Side-chain substitutions in a minibinder against the MPN domain of CHY_0341

A surface that mixes hydrocarbon with charged groups poses a twofold chemical problem: a binder must cover the nonpolar side chains closely, while leaving nearby charges and backbone groups either in water or paired with a suitable partner. The site considered here is such a surface, formed mainly by helices and adjoining loops on the MPN domain of the UPF0758 protein CHY_0341 from Carboxydothermus hydrogenoformans.

Target sequence: NFLNPDDVYNYLRYKIGHKKQEQVVVLYLNTKNQLCGENIVAIGGVNHAGVSPGDIFREAVKIGAYAVIIAHNHPSGDPTPSKEDIDFTGRVKKASEILGIKLLDHIILGENKYISMKAERLF

Starting minibinder, 64 residues: MKRRKKKRVIFIYDLKTGEIYVEIYKKGKLVRKTSITYELMELILGEDYIKKYEDKGLLYFEFN

The predicted pose of the binder on its target:
């Protein structure tokens, strides 16, 4: 179960936390907050690396996901959200509201630490 | 024999009025209808999916 940002971080930290390129991962959750799908949707950045809200939510509709969590790493080790991260998250949030599929959080992984954009009130 | 119907999302562009709205169905029932801008439709559907089906002045796009 993914009940809080620590659960997401612990799940992903050894999968993408040390990658030398940005990778964007989407976790798809059912109504019990259990993982029901997982995709790497971009390599090389969030804003212009071919990641669209449509790609994220099309998969969610196909598998019947209740909610999504977005995560990506910063190879620098600094999880501070960029302006591009904030703008992208805002677009995903707008799409989530139209489509009725919750965006629970966007987790940014650095070196041995992370930032939850929801906890920072960035969307 | 029971099939659980998944959520269906349909975008509708009315060519006569220029209005765009989205209909969301769960288990065959319309549960949500929302007007949206062209920019939001393009954001969600992408340019390649805008022209999937046309009937009687309405363009229909199933989001799947």
């Amino acid at each position: 179960n993914f009940l809080n940002p620590d659960d997401v971080y612990n799940y992903l930290r050894y999968k993408i936390g040390h990658k030398k390129q940005e990778q964007v991962v989407v976790l798809y959750l059912n109504t019990k907050n259990q993982l029901c799908g997982e995709n790497i949707v971009a390599i090389g950045g969030v804003n212009h690396a071919g990641v669209s809200p449509g790609d994220i939510f099309r998969e969610a509709v196909k598998i019947g996901a209740y909610a999504v969590i977005i995560a990506h790493n910063h190879p620098s080790g600094d999880p501070t959200p960029s302006k591009e991260d904030i703008d992208f998250t805002g677009r995903v949030k707008k799409a989530s509201e139209i489509l009725g599929i919750k965006l629970l959080d966007h987790i940014i992984l650095g070196e041995n630490k992370y930032i939850s954009m929801k906890a920072e009130r960035l969307f | 024999m029971k099939r659980r119907k998944k959520k269906r999302v349909i975008f509708i562009y009315d060519l006569k009025t220029g209005e765009i709205y989205v209909e969301i169905y769960k288990k065959g029932k319309l549960v949500r209808k929302t007007s949206i801008t062209y920019e939001l439709m393009e954001l969600i559907l992408g340019e390649d999916y805008i022209k999937k089906y046309e009937d009687k002045g309405l363009l229909y796009f199933e989001f799947n």

All structures and binding outcomes described here are computed, and none comes from measurement. Each mutant is made from the running best and compared with it, and substitutions always refer to the binder.

Y49F, in a binder loop, leaves predicted binding about the same. The tyrosine rests against target R58, whereas the phenylalanine, lacking the hydroxyl, keeps no consistent contact. Binder F11 also loses touch with target L99. Neither contact appears to contribute much, and the starting design remains the running best.

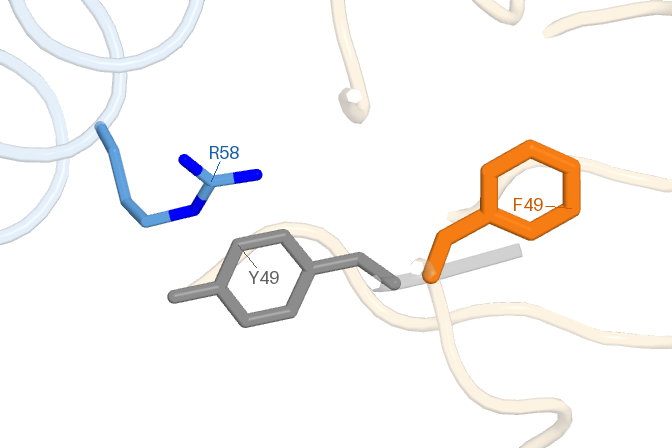
Y49F is shown near target R58, with the old side chain gray, the new one orange and target residues blue. Dashes in these pictures mark polar contacts in a single prediction; some don't hold up in repeat predictions, and the text doesn't count them.

K7M, in strand 1, gives a better predicted binder. The lysine hydrogen-bonds to the backbone of target L99 and G100, while the methionine instead lies against target V61 and I101. Elsewhere, binder V9 takes over from F11 against target L99, and binder R32 gains a hydrogen bond to the backbone of target I98. A flexible nonpolar chain probably suits these aliphatic neighbours better than a charged one. K7M is carried forward.

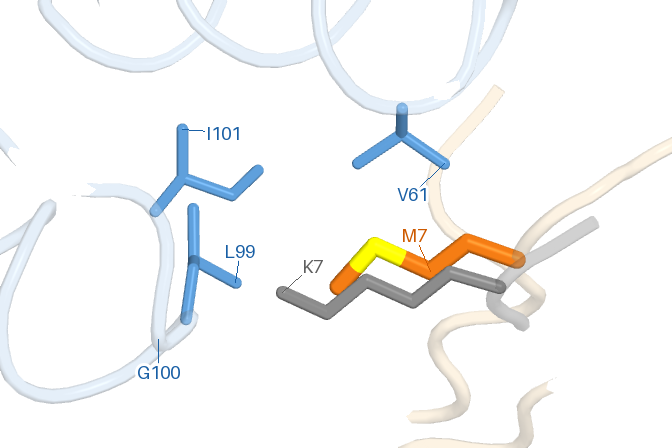
K7M is shown with target V61, L99, G100 and I101.

The mutant combining L45R in helix 1 with F63I in strand 5 is a far poorer predicted binder, and it cannot be placed reliably on the target. In the running best, the L45 backbone hydrogen-bonds to target R58, and the F63 ring covers target G54, F57, R58 and V61. Losing the broad ring could be responsible, as could adding positive charge near target R58, but the effects cannot be separated. Neither substitution is kept.

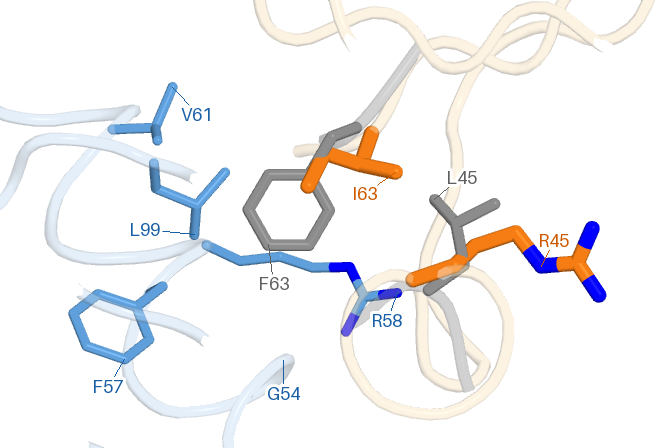
F63I and L45R are laid onto the earlier pose beside target G54, F57, R58, V61 and L99.

Pairing I24Q in strand 2 with L45Y makes a much poorer predicted binder. Originally I24 touches target L99 and the L45 backbone bonds to target R58; the mutant has no dependable bound arrangement. A polar amide beside a leucine and a bulkier ring on the helix are both plausible causes, and the pair is dropped.

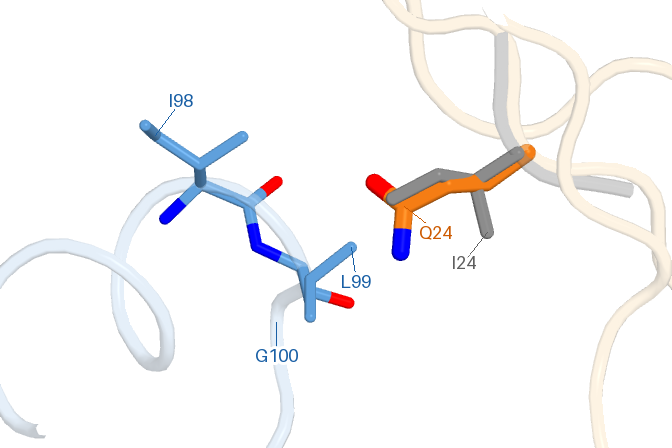
I24Q is superimposed on the earlier pose with target I98, L99 and G100.

With R32L, in strand 3, the design is a poorer predicted binder. Arginine reaches the backbone of target E97 and I98 and donates hydrogen bonds to it. The leucine side chain has no donor and only grazes I98, which suggests that hydrocarbon cannot replace polar pairing at this end of the target helix. R32 stays.

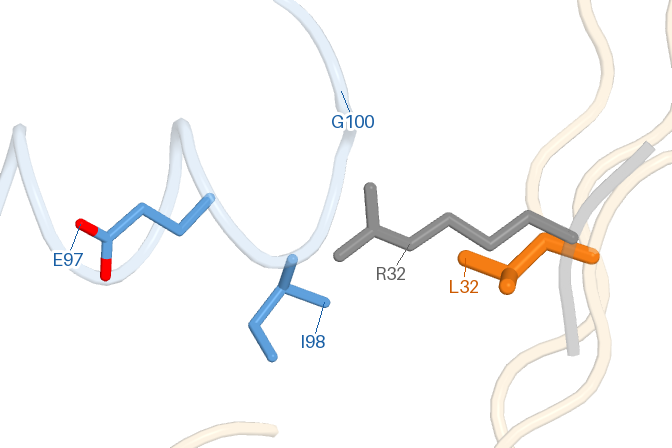
R32L appears alongside target E97, I98 and G100.

L45M together with F63Q yields a far poorer predicted binder, whose position on the target is uncertain. Methionine keeps position 45 nonpolar and could in principle preserve its backbone bond to target R58. Glutamine, however, puts an amide where the ring meets target F57 and V61. That is the likelier cause on chemical grounds, although this mutant does not isolate it. Both are discarded.

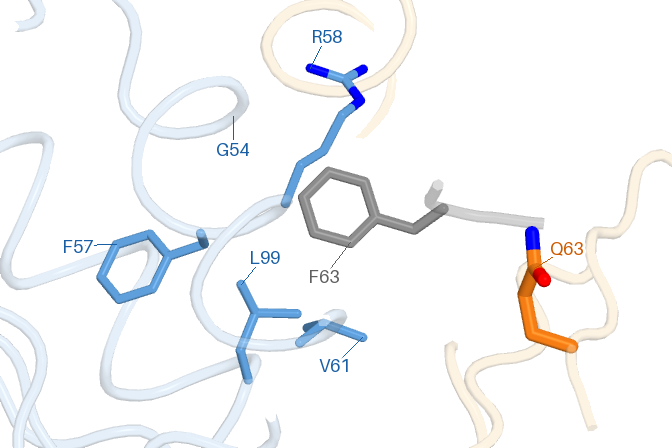
F63Q is laid onto the earlier pose among target G54, F57, R58, V61 and L99.

I44N, in helix 1, produces a much poorer predicted binder. The isoleucine nestles against target A95, I98 and L99, and with asparagine no convincing complex emerges. An amide in this nonpolar patch would probably give up its water without finding replacement hydrogen bonds, while also filling less space. I44 is retained.

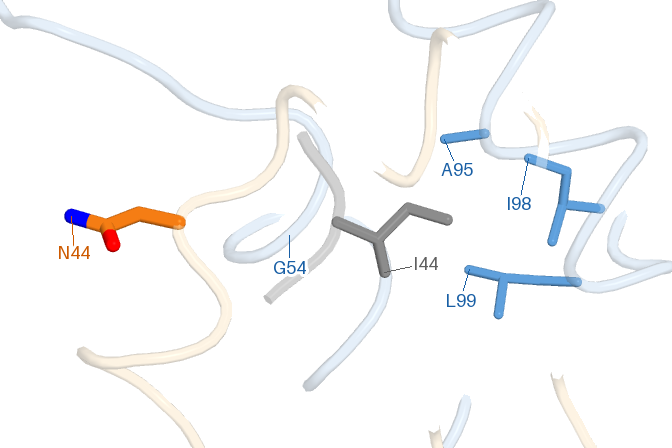
I44N is overlaid on the earlier pose with target G54, A95, I98 and L99.

The mutant carrying R3K in the N-terminal loop along with R32L is a poorer predicted binder. Neither arginine nor lysine at position 3 engages the target consistently. L32 again trades the hydrogen bonds to the backbone of target E97 and I98 for a glancing contact with I98. Since R32L alone has a similar effect, it is sufficient to explain the result, and neither substitution is adopted.

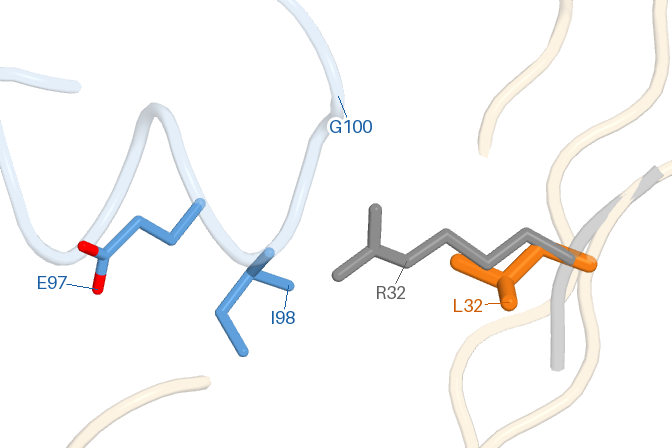
R32L, from the double mutant, is shown with target E97, I98 and G100.

M7Y turns the running best into a far poorer predicted binder. Methionine fits against target V61 and I101, but the tyrosine mutant has no trustworthy placement. Taken with the lysine of the starting design, this suggests that the position suits a slender, adaptable, nonpolar chain, and accommodates a rigid phenol ring badly. M7 remains.

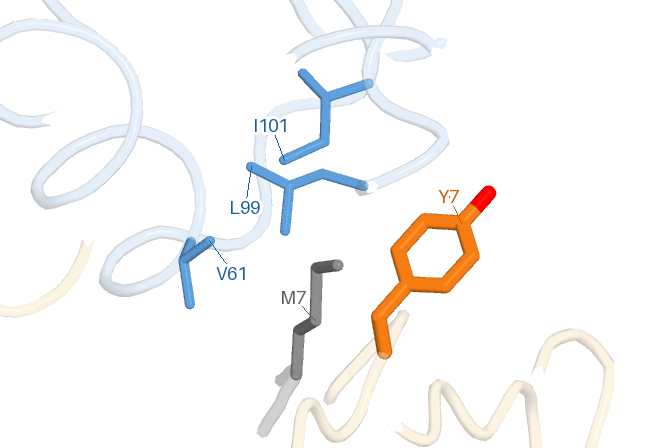
M7Y is drawn with target V61, L99 and I101.

I24Y results in a much poorer predicted binder. The isoleucine meets target L99, whereas with tyrosine the bound geometry is too uncertain to assign contacts. The long ring may crowd the space between the binder's sheet and the target, or bury its hydroxyl without a partner. The running best keeps I24.

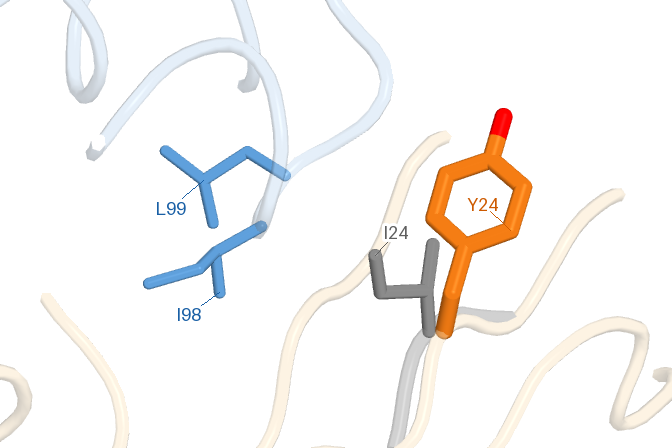
I24Y is laid onto the earlier pose next to target I98 and L99.

The loop substitutions I36V and D48E together give neither a better nor a poorer predicted binder. Valine preserves the contact of isoleucine with target I98. Binder D48 lies near the like charge of target D55, while E48 has no persistent contact, and binder R32 additionally touches target G100. The effects may be small or may cancel, and the pair is not carried forward.

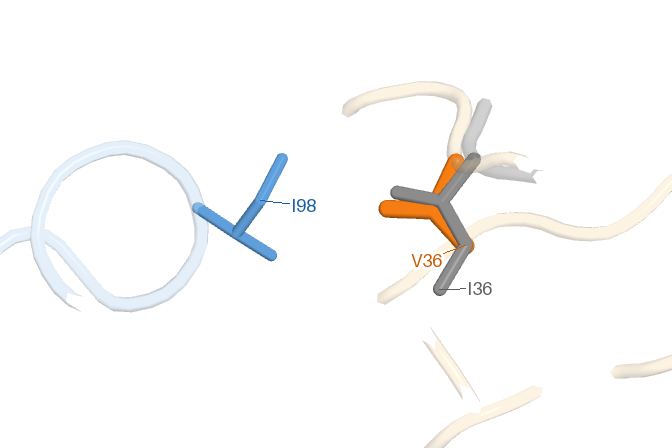
I36V is shown beside target I98.

F63E on its own makes a far poorer predicted binder. The phenylalanine spans target G54, F57, R58 and V61, and the glutamate mutant settles into no reliable complex. Although a carboxylate might seem a natural partner for R58, this patch appears to need broad nonpolar coverage, consistent with the mutants containing F63I and F63Q. F63 is kept.

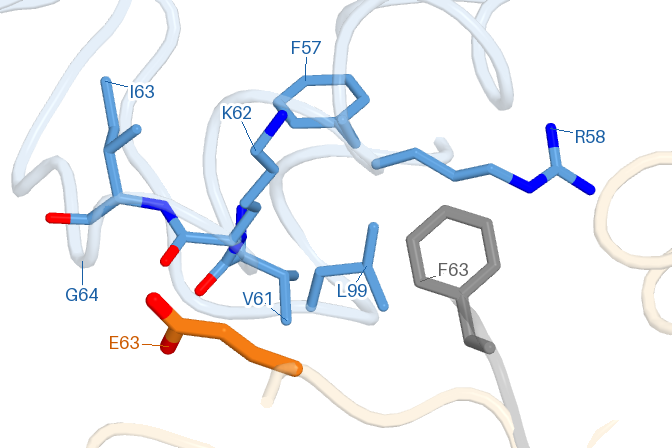
F63E is superimposed on the earlier pose near target residues including F57, R58, V61 and L99.

With L43E, in helix 1, the design is a better predicted binder. Leucine contacts target P53 and R91. Glutamate preserves these contacts and adds a salt bridge to R91, while its backbone forms a hydrogen bond with that of target G54. The gain probably reflects a side chain whose methylenes still provide packing while its tip meets an opposite charge. L43E joins K7M in the running best.

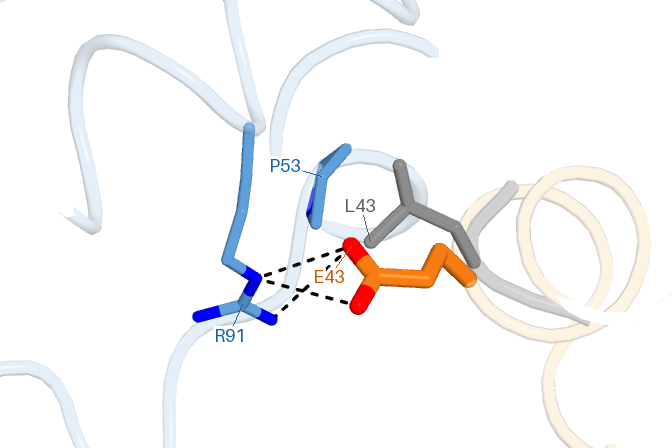
L43E appears with target P53 and R91.

R32H gives a poorer predicted binder. The hydrogen bonds from arginine to the backbone of target E97 and I98 disappear, and histidine merely brushes I98. Histidine can donate a hydrogen bond, yet here it behaves like leucine, so the reach and geometry of arginine seem to matter as well as its polarity. The substitution is set aside.

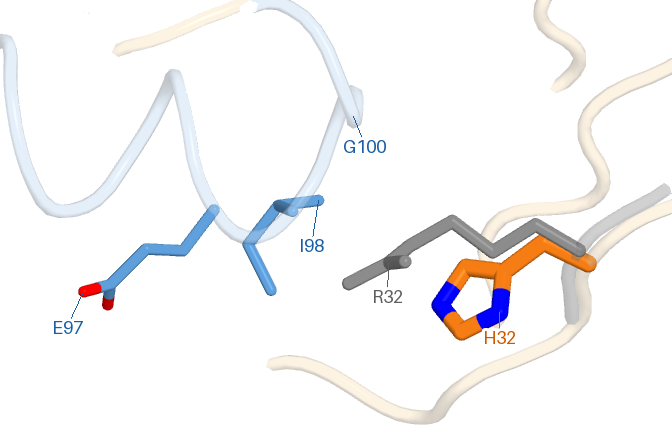
R32H is drawn with target E97, I98 and G100.

K26R, in strand 2, yields a better predicted binder. The lysine has no lasting contact with the target, whereas arginine hydrogen-bonds to the backbone of target G64 and A65 and leans against target Y66. The charge is unchanged, so the benefit likely comes from the longer side chain and its flat guanidinium group, which offers several donors. K26R is carried forward.

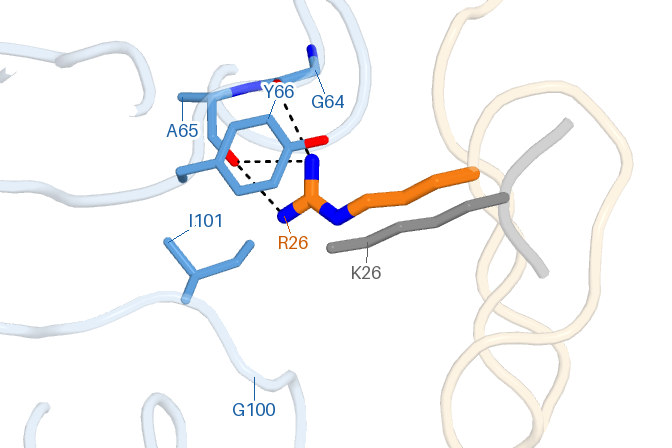
K26R is shown among target G64, A65, Y66, G100 and I101.

The mutant with the loop substitutions K6P and I36T is a better predicted binder. K6 makes only marginal contact with target K62, while proline sits against target I63 and G64 and may stiffen the binder's loop. Threonine, branched like isoleucine, maintains the contact with target I98, and binder L40 gains one with target A95. Neither substitution is tested alone, so the credit cannot be divided. Both enter the running best.

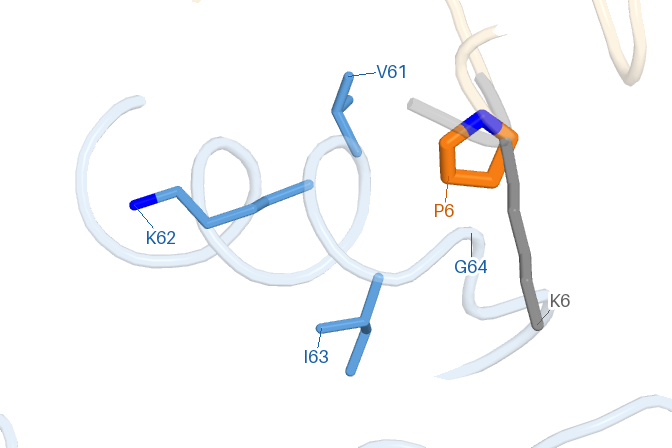
K6P appears beside target V61, K62, I63 and G64.

Y13L, in strand 1, gives a comparable predicted binder. Neither tyrosine nor leucine has a stable contact with the target, so exchanging the ring for an aliphatic chain presumably matters little to the interface. The running best retains Y13.

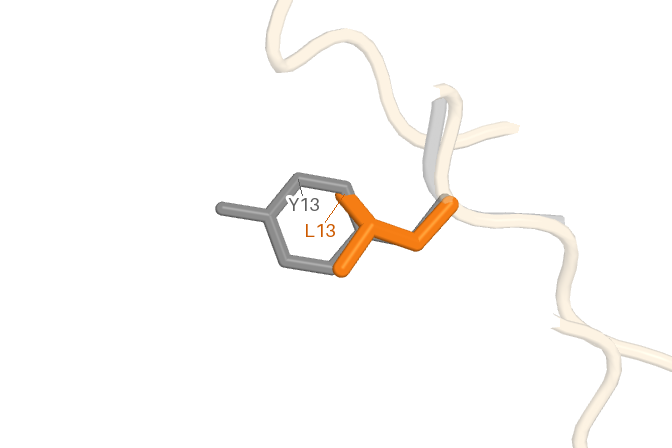
Y13L is shown with no target residue close enough to be drawn.

I24T makes a far poorer predicted binder. Isoleucine lies against target L99, which the smaller, more polar threonine scarcely reaches. Binder V9 also leaves L99, and binder P6 leaves target I63 and G64. Binder R3 and R4 now touch I63 and G64, respectively, and binder M7 forms a main-chain hydrogen bond with target V61, but these gains apparently do not compensate. As with glutamine and tyrosine, the result suggests a need for closely fitting hydrocarbon at position 24. I24 stays.

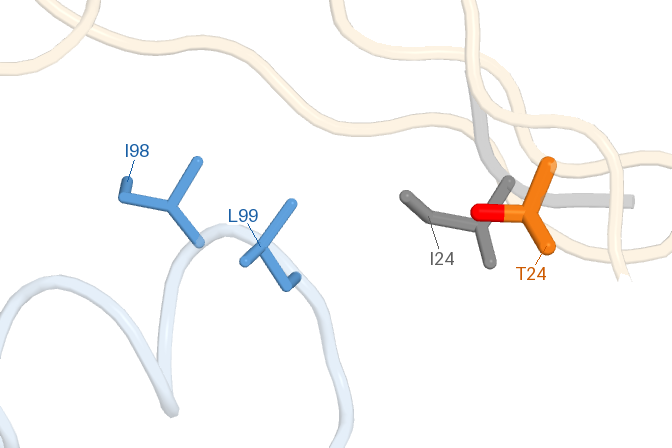
I24T is drawn with target I98 and L99.

M1L, at the N terminus, combined with I24T produces a poorer predicted binder. M1 has no regular partner, whereas leucine contacts target L35 and C36. T24 again hardly meets target L99, and the same contacts of binder P6 and V9 are lost. Binder R3 touches target I63, while binder R4 forms a main-chain hydrogen bond with I63 and touches target G64. The loss is smaller than with I24T alone, so M1L may partly compensate, though its effect alongside I24 is unknown. Neither is kept.

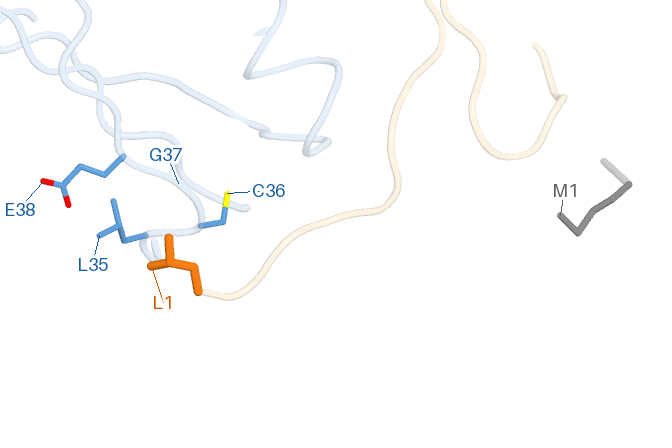
M1L is shown near target L35, C36, G37 and E38, with the old binder laid onto the new pose.

The best design overall carries K6P, K7M, K26R, I36T and L43E. It is a far better predicted binder than the starting design, and its interface is modelled with confidence.

Final sequence: MKRRKPMRVIFIYDLKTGEIYVEIYRKGKLVRKTSTTYELMEEILGEDYIKKYEDKGLLYFEFN

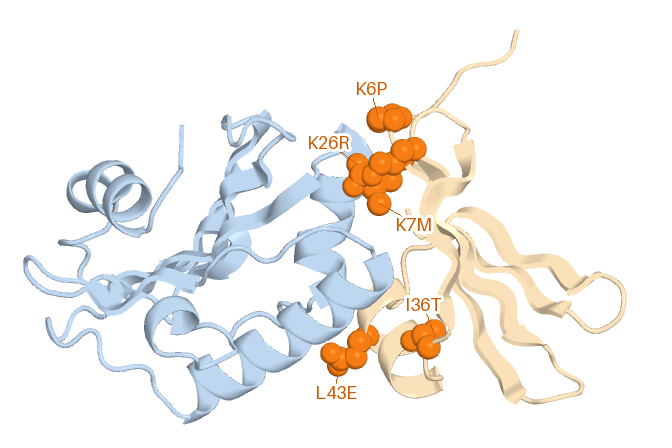
The final complex is shown with the target pale blue, the binder pale orange and the side chains that differ from the start as orange spheres.

Against this target, the predictions favor a closely fitted nonpolar centre. Binder position 63 calls for a phenylalanine ring over target G54, F57, R58 and V61. Positions 44 and 24 call for aliphatic side chains such as isoleucine, the former against target A95, I98 and L99 and the latter against L99. At position 7, flexible methionine is preferred beside target V61 and I101.

Around this centre, the predictions favor charged side chains that reach specific partners: arginine at binder position 32 for the backbone of target E97 and I98, arginine at 26 for the backbone of target G64 and A65, and glutamate at 43 for target R91. Proline at binder position 6 and threonine at 36 are favored as a pair, while positions 13 and 49 tolerate the substitutions tried. The changes to avoid, judging by predicted binding, are polar or charged side chains at 24, 44 or 63, a bulky tyrosine at 7 or 24, and shorter replacements for the arginine at 32.